# Design review: a minibinder for a cyanobacterial glyoxalase-domain protein

The target was a glyoxalase/fosfomycin resistance/dioxygenase domain-containing protein from Cyanophyceae.

Target sequence: MKVFRVTHSKSPPPIDQQITFLYTNDLATSTEFYEDKLGLKLWLDQGSCRIYTVTGSGYLGLCQRNESATKEDAVRTGIIFTIVTQLVDQWYEYLK

Starting binder sequence: NNRVYLVPQRFLRFKGGHFISLMKMIEIEEDTTDEEMLEMAKSTLDNMGIEHDFTLEDIDEDGYVKINDDVILRITKVRQ

This is the structural model for those sequences.
Amino acid sequence: MKVFRVTHSKSPPPIDQQITFLYTNDLATSTEFYEDKLGLKLWLDQGSCRIYTVTGSGYLGLCQRNESATKEDAVRTGIIFTIVTQLVDQWYEYLK
Amino acid sequence: NNRVYLVPQRFLRFKGGHFISLMKMIEIEEDTTDEEMLEMAKSTLDNMGIEHDFTLEDIDEDGYVKINDDVILRITKVRQ
Repeated sequence: MKVFRVTHSKSPPPIDQQITFLYTNDLATSTEFYEDKLGLKLWLDQGSCRIYTVTGSGYLGLCQRNESATKEDAVRTGIIFTIVTQLVDQWYEYLK
Repeated sequence: NNRVYLVPQRFLRFKGGHFISLMKMIEIEEDTTDEEMLEMAKSTLDNMGIEHDFTLEDIDEDGYVKINDDVILRITKVRQ
């Protein structure tokens, strides 16, 4: 027996890129691992955050942890799932 | 790619411990001024809750500025 799934009355907006952010206590050491060991190619250098290509539209972000800036528990746990989109407001309305 | 800048926009928390961050990619056009780049950087820091008091004079020749012991931003293009 198959169960019919109730679908949304609206489709989700598109995702342009996906980034997984890892927050580290030692950005220099983490950079060596992902660049030298894994061979990931630097896409963007934003200073204390460095974003690497992984494949296609998938990216890895490495950021130096800053205790004083954290407002959310997810930043404290060190991993943030990020959607990059020009349609931020549409995503917000879709998710809320 | 120094022709774009990623700007945090929203951070959403859901029951069950799920989190979604929404970011916008901003193209950096050739006529973007240093002042416009500064304002983007300050907006990003405000969105992240990071206090800052730097000015254009604090940005080094490679485009980096140290905000605090843990935070360095790249704001402007590399200058010759």

All structures and binding outcomes here were computed, and none was measured.

## 1. G49->Y + L73->N

The G49->Y + L73->N mutant was predicted to be less able to bind, so the starting design remained the parent. Neither binder position touched the target consistently, before or after. The binder nevertheless shifted, and its L22 lost target Y92 while its L6 reached target W43. Replacing a loop glycine and a hydrophobic strand residue may have disturbed the binder's own fold.

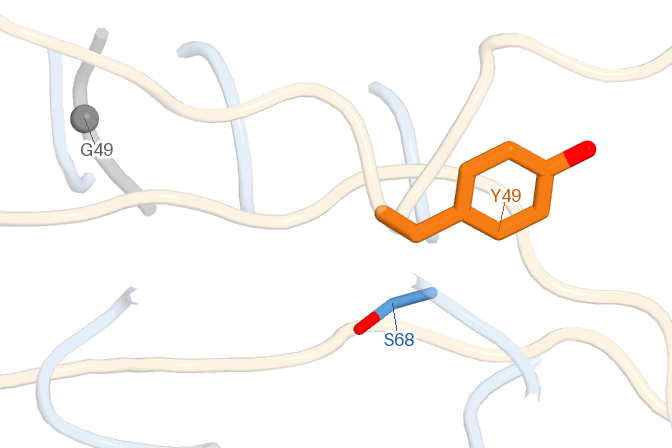
G49->Y near target S68, with the parent laid onto the new pose (old side chain gray, new orange, target residues blue). Here and below, any dashes link polar atoms that lie close in one sampled model; the description keeps to bonds found in a majority of the models.

## 2. H18->F + R74->Q

With H18->F + R74->Q introduced, predicted affinity fell sharply. In the parent, H18 on strand 2 had no stable target contact, and R74 on strand 4 only grazed target Q46. The mutant could not be placed reliably, and those sparse contacts did not explain why.

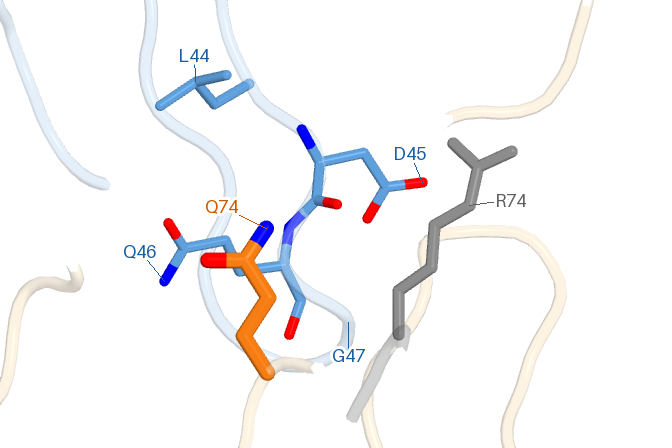
R74->Q near target Q46, with the mutant laid onto the parent's pose.

## 3. S21->Y + M23->S

The complex bearing S21->Y + M23->S was modelled as far looser than the parent's, with no dependable pose. Both binder residues had paired strand 2 with the target backbone, S21 at F81 and I83, and M23 at I83 and T85. S21 had also hydrogen-bonded to target T82, while M23 lay against target F21 and T82. Tyrosine may have crowded this seam, and serine offered little hydrophobic surface in place of methionine.

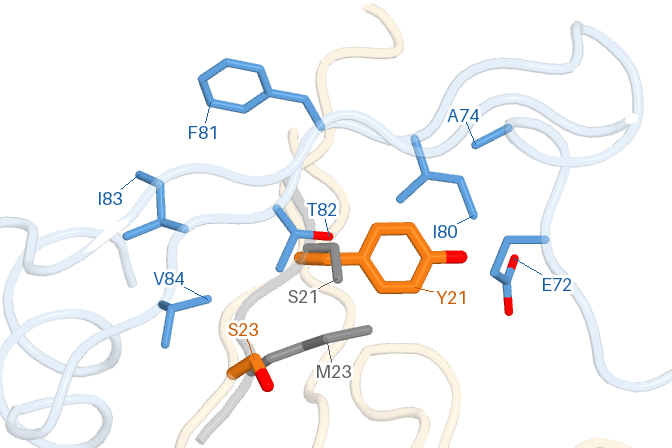
S21->Y + M23->S beside target F81, T82 and I83.

## 4. F14->W + K24->N

The F14->W + K24->N mutant was predicted to bind better and became the parent. Binder W14 kept the contact with target L95, and N24 touched target T85 as well as Q86. As the pose shifted, binder R74 gained a hydrogen bond to target Q46, and binder M25 lost its backbone bond to target Q86. The larger ring or the shorter, neutral amide may have fitted better, but neither was tested alone.

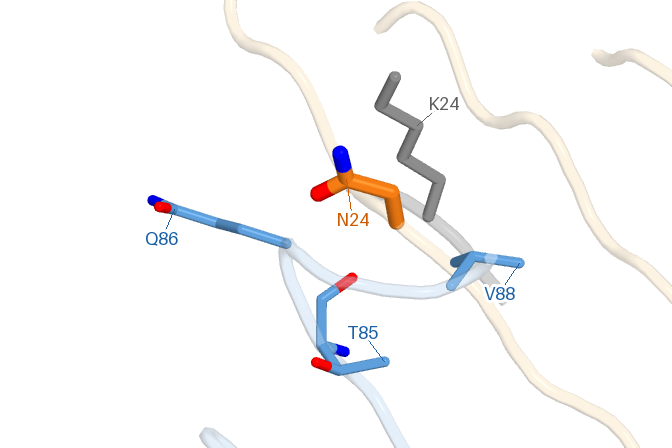
K24->N beside target T85, Q86 and V88.

## 5. I20->M + N24->L

With I20->M + N24->L introduced, computed affinity dropped steeply, and no reliable complex emerged. On binder strand 2, I20 had rested on target F81, and N24 on target T85 and Q86. Possible causes were the loss of a strand-favoring isoleucine and the placement of leucine beside polar residues.

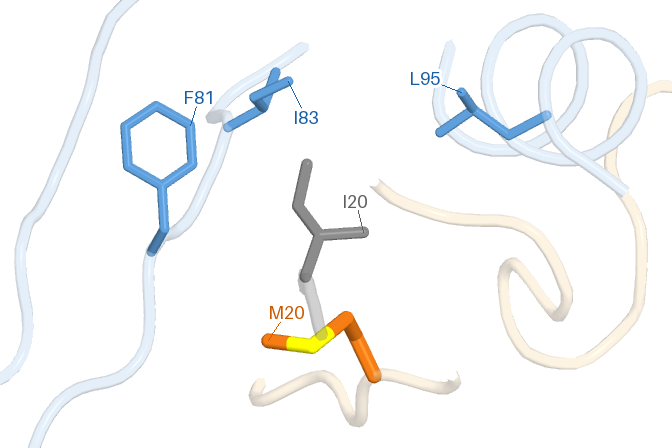
I20->M near target F81, I83 and L95, overlaid on the parent's pose.

## 6. F11->Y + L12->R

The complex carrying F11->Y + L12->R was expected to be much looser, and its geometry was uncertain. On binder strand 1, F11 had only brushed target I80, whereas L12 had lain against target helix residues Y92 and L95. A charge on that hydrophobic patch was a plausible cost, though the added hydroxyl could also have mattered.

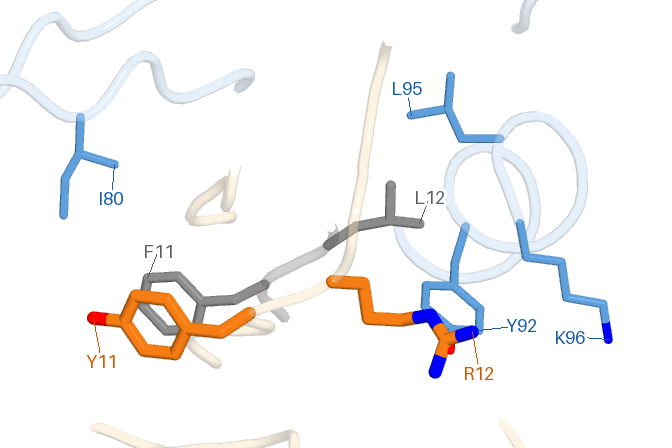
F11->Y + L12->R near target I80, Y92 and L95, overlaid on the parent's pose.

## 7. L12->P + L22->D

The L12->P + L22->D mutant was predicted to be far less able to bind and had no trustworthy placement. Binder L22 had nestled among target I83, V88, W91 and Y92, where aspartate would bury a charge. Proline at binder position 12 probably compromised both strand 1 and its contact with the target helix.

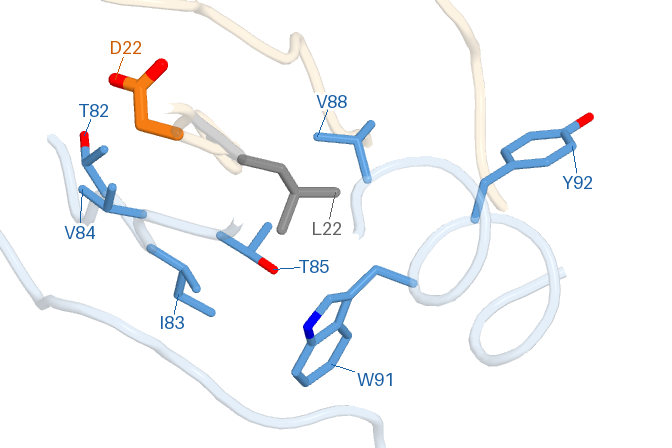
L22->D among target I83, V88, W91 and Y92.

## 8. L12->K + L22->F

With L12->K + L22->F introduced, modelled affinity fell heavily, leaving the binding mode unresolved. Lysine put a charge where binder L12 had met target Y92 and L95. Phenylalanine kept binder position 22 hydrophobic but may have been too bulky for the space beside target I83 and W91.

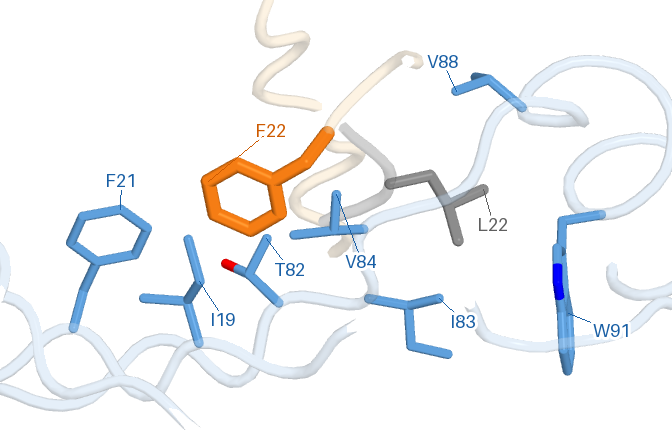
L22->F near target I83, V88 and W91, overlaid on the parent's pose.

## 9. Y5->I + L12->V

The complex bearing Y5->I + L12->V was predicted to be far looser and could not be modelled with confidence. Binder Y5, on strand 1, had made only glancing contact with target W43. Valine may have been too short to replace binder L12 against target Y92, although losing the Y5 ring could also have harmed the fold.

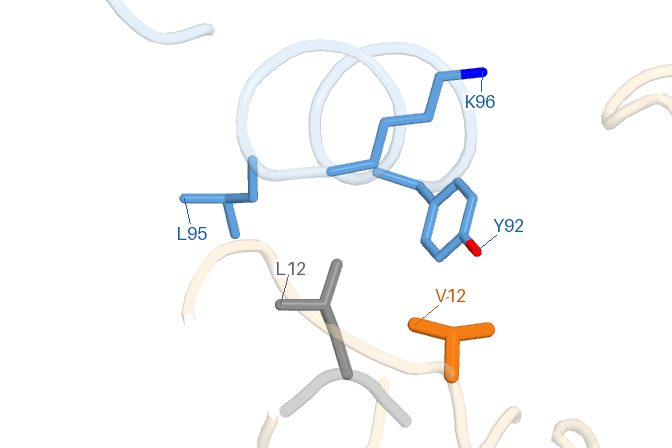
L12->V near target Y92 and L95, overlaid on the parent's pose.

## 10. M23->P + R74->F

The M23->P + R74->F mutant was expected to bind much more weakly, and no convincing pose was found. Binder M23 had made backbone hydrogen bonds with target I83 and T85, a pairing that proline, lacking an amide hydrogen, probably disrupted. Phenylalanine also could not reproduce binder R74's hydrogen bond to target Q46.

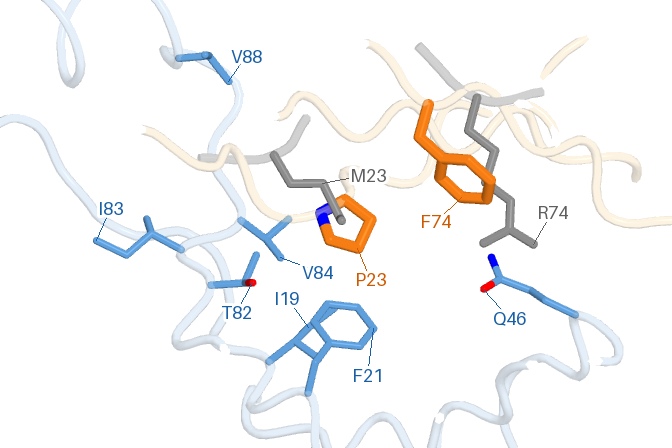
M23->P + R74->F near target F21, Q46 and I83, overlaid on the parent's pose.

## 11. R10->I + R74->Q

With R10->I + R74->Q introduced, predicted affinity rose greatly, and this mutant became the parent. Binder R10, on strand 1, had leaned on target Y92, whereas I10 just reached target V88. Binder Q74 gave up the hydrogen bond to target Q46 and only skimmed it. The gains lay elsewhere, as binder Q9 hydrogen-bonded to target T82, and binder F11 and M23 met target A74 and I19, respectively.

Isoleucine may have suited the strand and its hydrophobic surroundings better than arginine. R74->Q had also appeared in mutant 2, with a different partner and parent, so its own effect remained unclear.

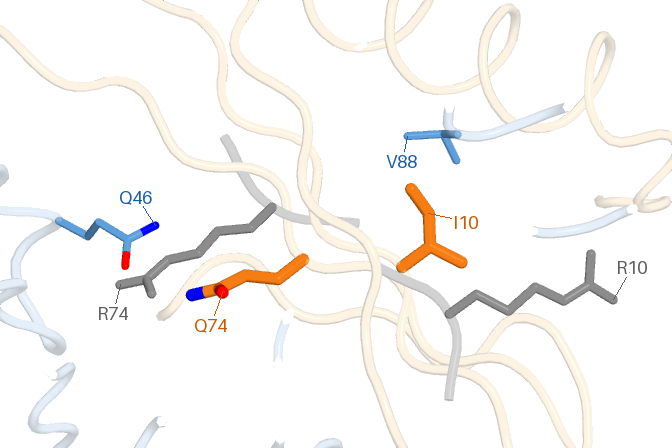
R10->I + R74->Q near target V88 and Q46, with the earlier parent laid onto the new pose.

## 12. Y64->G + I72->V

The complex carrying Y64->G + I72->V was predicted to be about as tight as the parent's, and the parent was kept. On binder strand 3, glycine retained only a trace of Y64's contact with target T70 and K71. Binder V72 sat against target K71, which I72 had only grazed, and binder D62 gained a hydrogen bond to target N66. Such gains may have offset the missing ring.

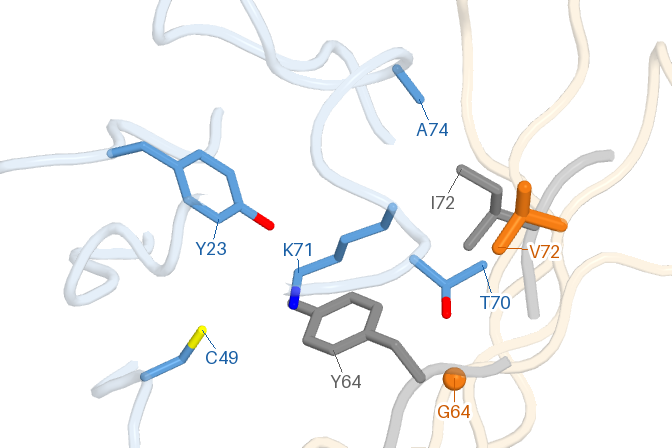
Y64->G + I72->V beside target T70, K71 and A74.

## 13. S21->V + D60->N

The S21->V + D60->N mutant was computed to be far less able to bind. Binder V21 kept the backbone pairing and touched target I80 and T82, but the hydrogen bonds to T82 from binder S21 and Q9 disappeared. In a binder loop, N60 lost aspartate's hydrogen bond to target T70. The added hydrophobic contact apparently did not compensate for these polar losses.

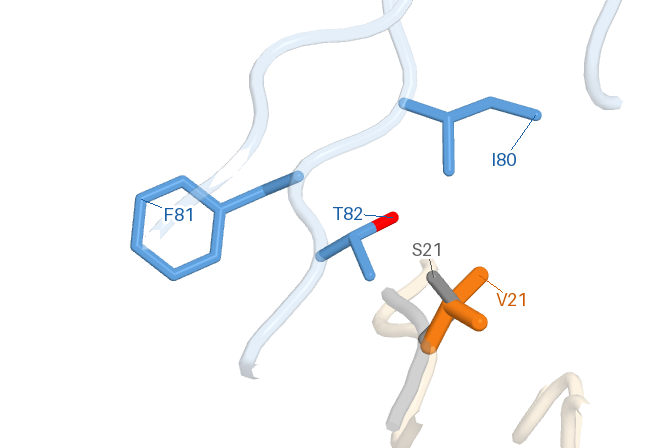
S21->V beside target I80, F81 and T82.

## 14. S21->Q + M23->S

With S21->Q + M23->S introduced, predicted affinity fell sharply. The backbone pairing survived, and binder Q21 still hydrogen-bonded to target T82, though binder Q9 no longer did. Binder S23 lost methionine's contacts with target I19 and F21. This suggested that strand pairing needed well-fitting side chains to support it.

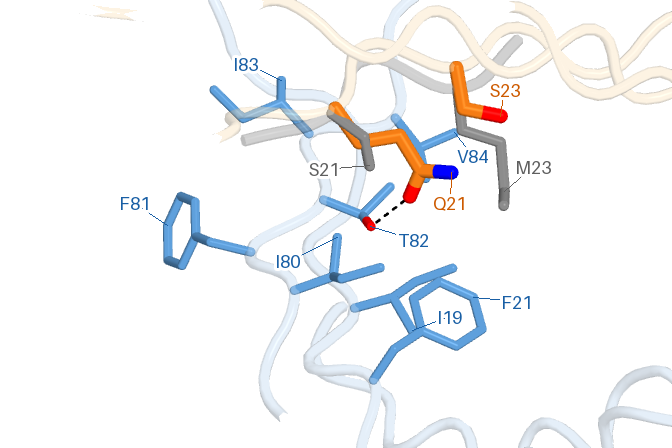
S21->Q + M23->S beside target I19, F21 and T82.

## 15. L22->F + D60->A

The complex bearing L22->F + D60->A was modelled as far looser. Binder F22 stayed in the hydrophobic pocket but exchanged target Y92 for T85 and L95, and binder A60 could not hydrogen-bond to target T70. The salt bridge from binder R13 to target D73 also broke. As in mutant 8, the ring may have fitted poorly, but a second replacement clouded the comparison.

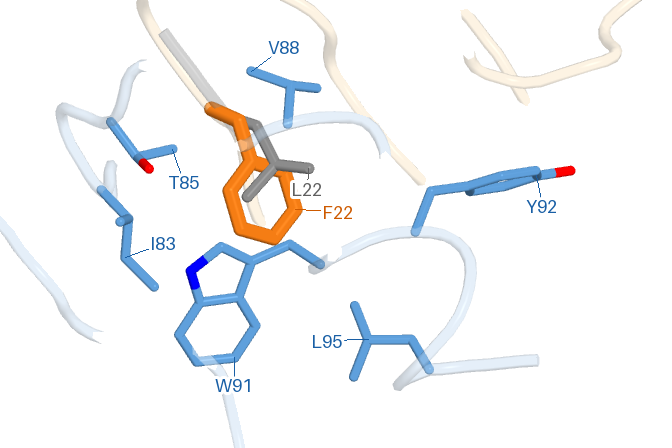
L22->F among target I83, V88, W91, Y92 and L95.

## 16. T76->Y + Q80->Y

The T76->Y + Q80->Y mutant was predicted to bind less well. On binder strand 4, Y76 still touched target Q46 but lost threonine's hydrogen bond, while Y80 reached target W43 as well as L44. Binder M25 and D60 lost target L44 and T70, respectively. The extra aromatic contact seemed to be worth less than what it displaced.

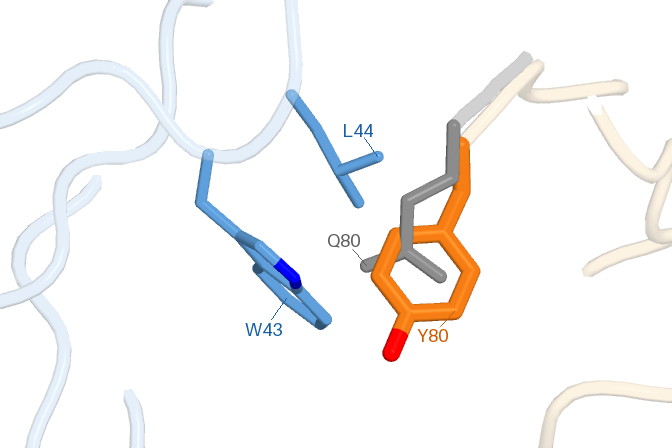
Q80->Y beside target W43 and L44.

## 17. D62->T + V65->Q

With D62->T + V65->Q introduced, computed affinity fell. Binder loop residue 62 traded contact with target S48 for a hydrogen bond to target R76, and binder residue 65, on strand 3, lost its faint touch on target T70. Binder R13 and F19 both disengaged from target D73, which may have outweighed a new salt bridge between binder D60 and target R76.

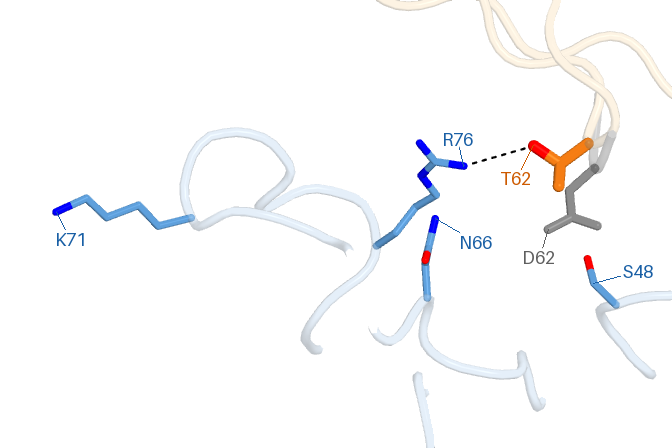
D62->T near target S48, N66 and R76.

## The resulting design

Mutant 11 was the best design, carrying R10->I + F14->W + K24->N + R74->Q, and was predicted to bind far better than the start.

Final binder sequence: NNRVYLVPQIFLRWKGGHFISLMNMIEIEEDTTDEEMLEMAKSTLDNMGIEHDFTLEDIDEDGYVKINDDVILQITKVRQ

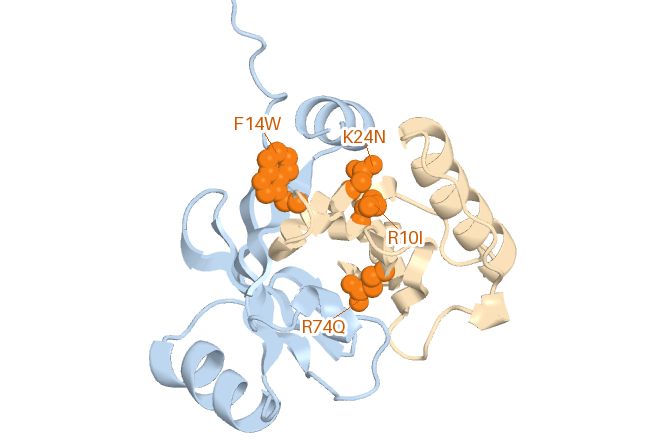
The final complex, with the target pale blue, the binder pale orange and side chains that differ from the start as orange spheres.

## What the predictions favored

The predictions favored a binder strand paired with target F81, I83 and T85. Along it, a small hydroxyl at binder position 21 bonded to target T82, leucine at 22 filled the pocket of target I83, V88, W91 and Y92, and methionine at 23 covered target I19 and F21. Binder L12 added hydrophobic contact with target Y92. Polar links surrounded this core, from binder Q9, R13, D60 and T76 to target T82, D73, T70 and Q46, respectively.

Both improvements left that core intact and included swapping positively charged side chains for neutral ones. Because replacements always came in pairs, preferences at single positions remained inferences. With that caveat, the predictions argued against charge, proline or a shorter side chain at binder position 12, extra bulk at 21, charge or an aromatic ring at 22, serine or proline at 23, and changes that sacrificed the surrounding polar links.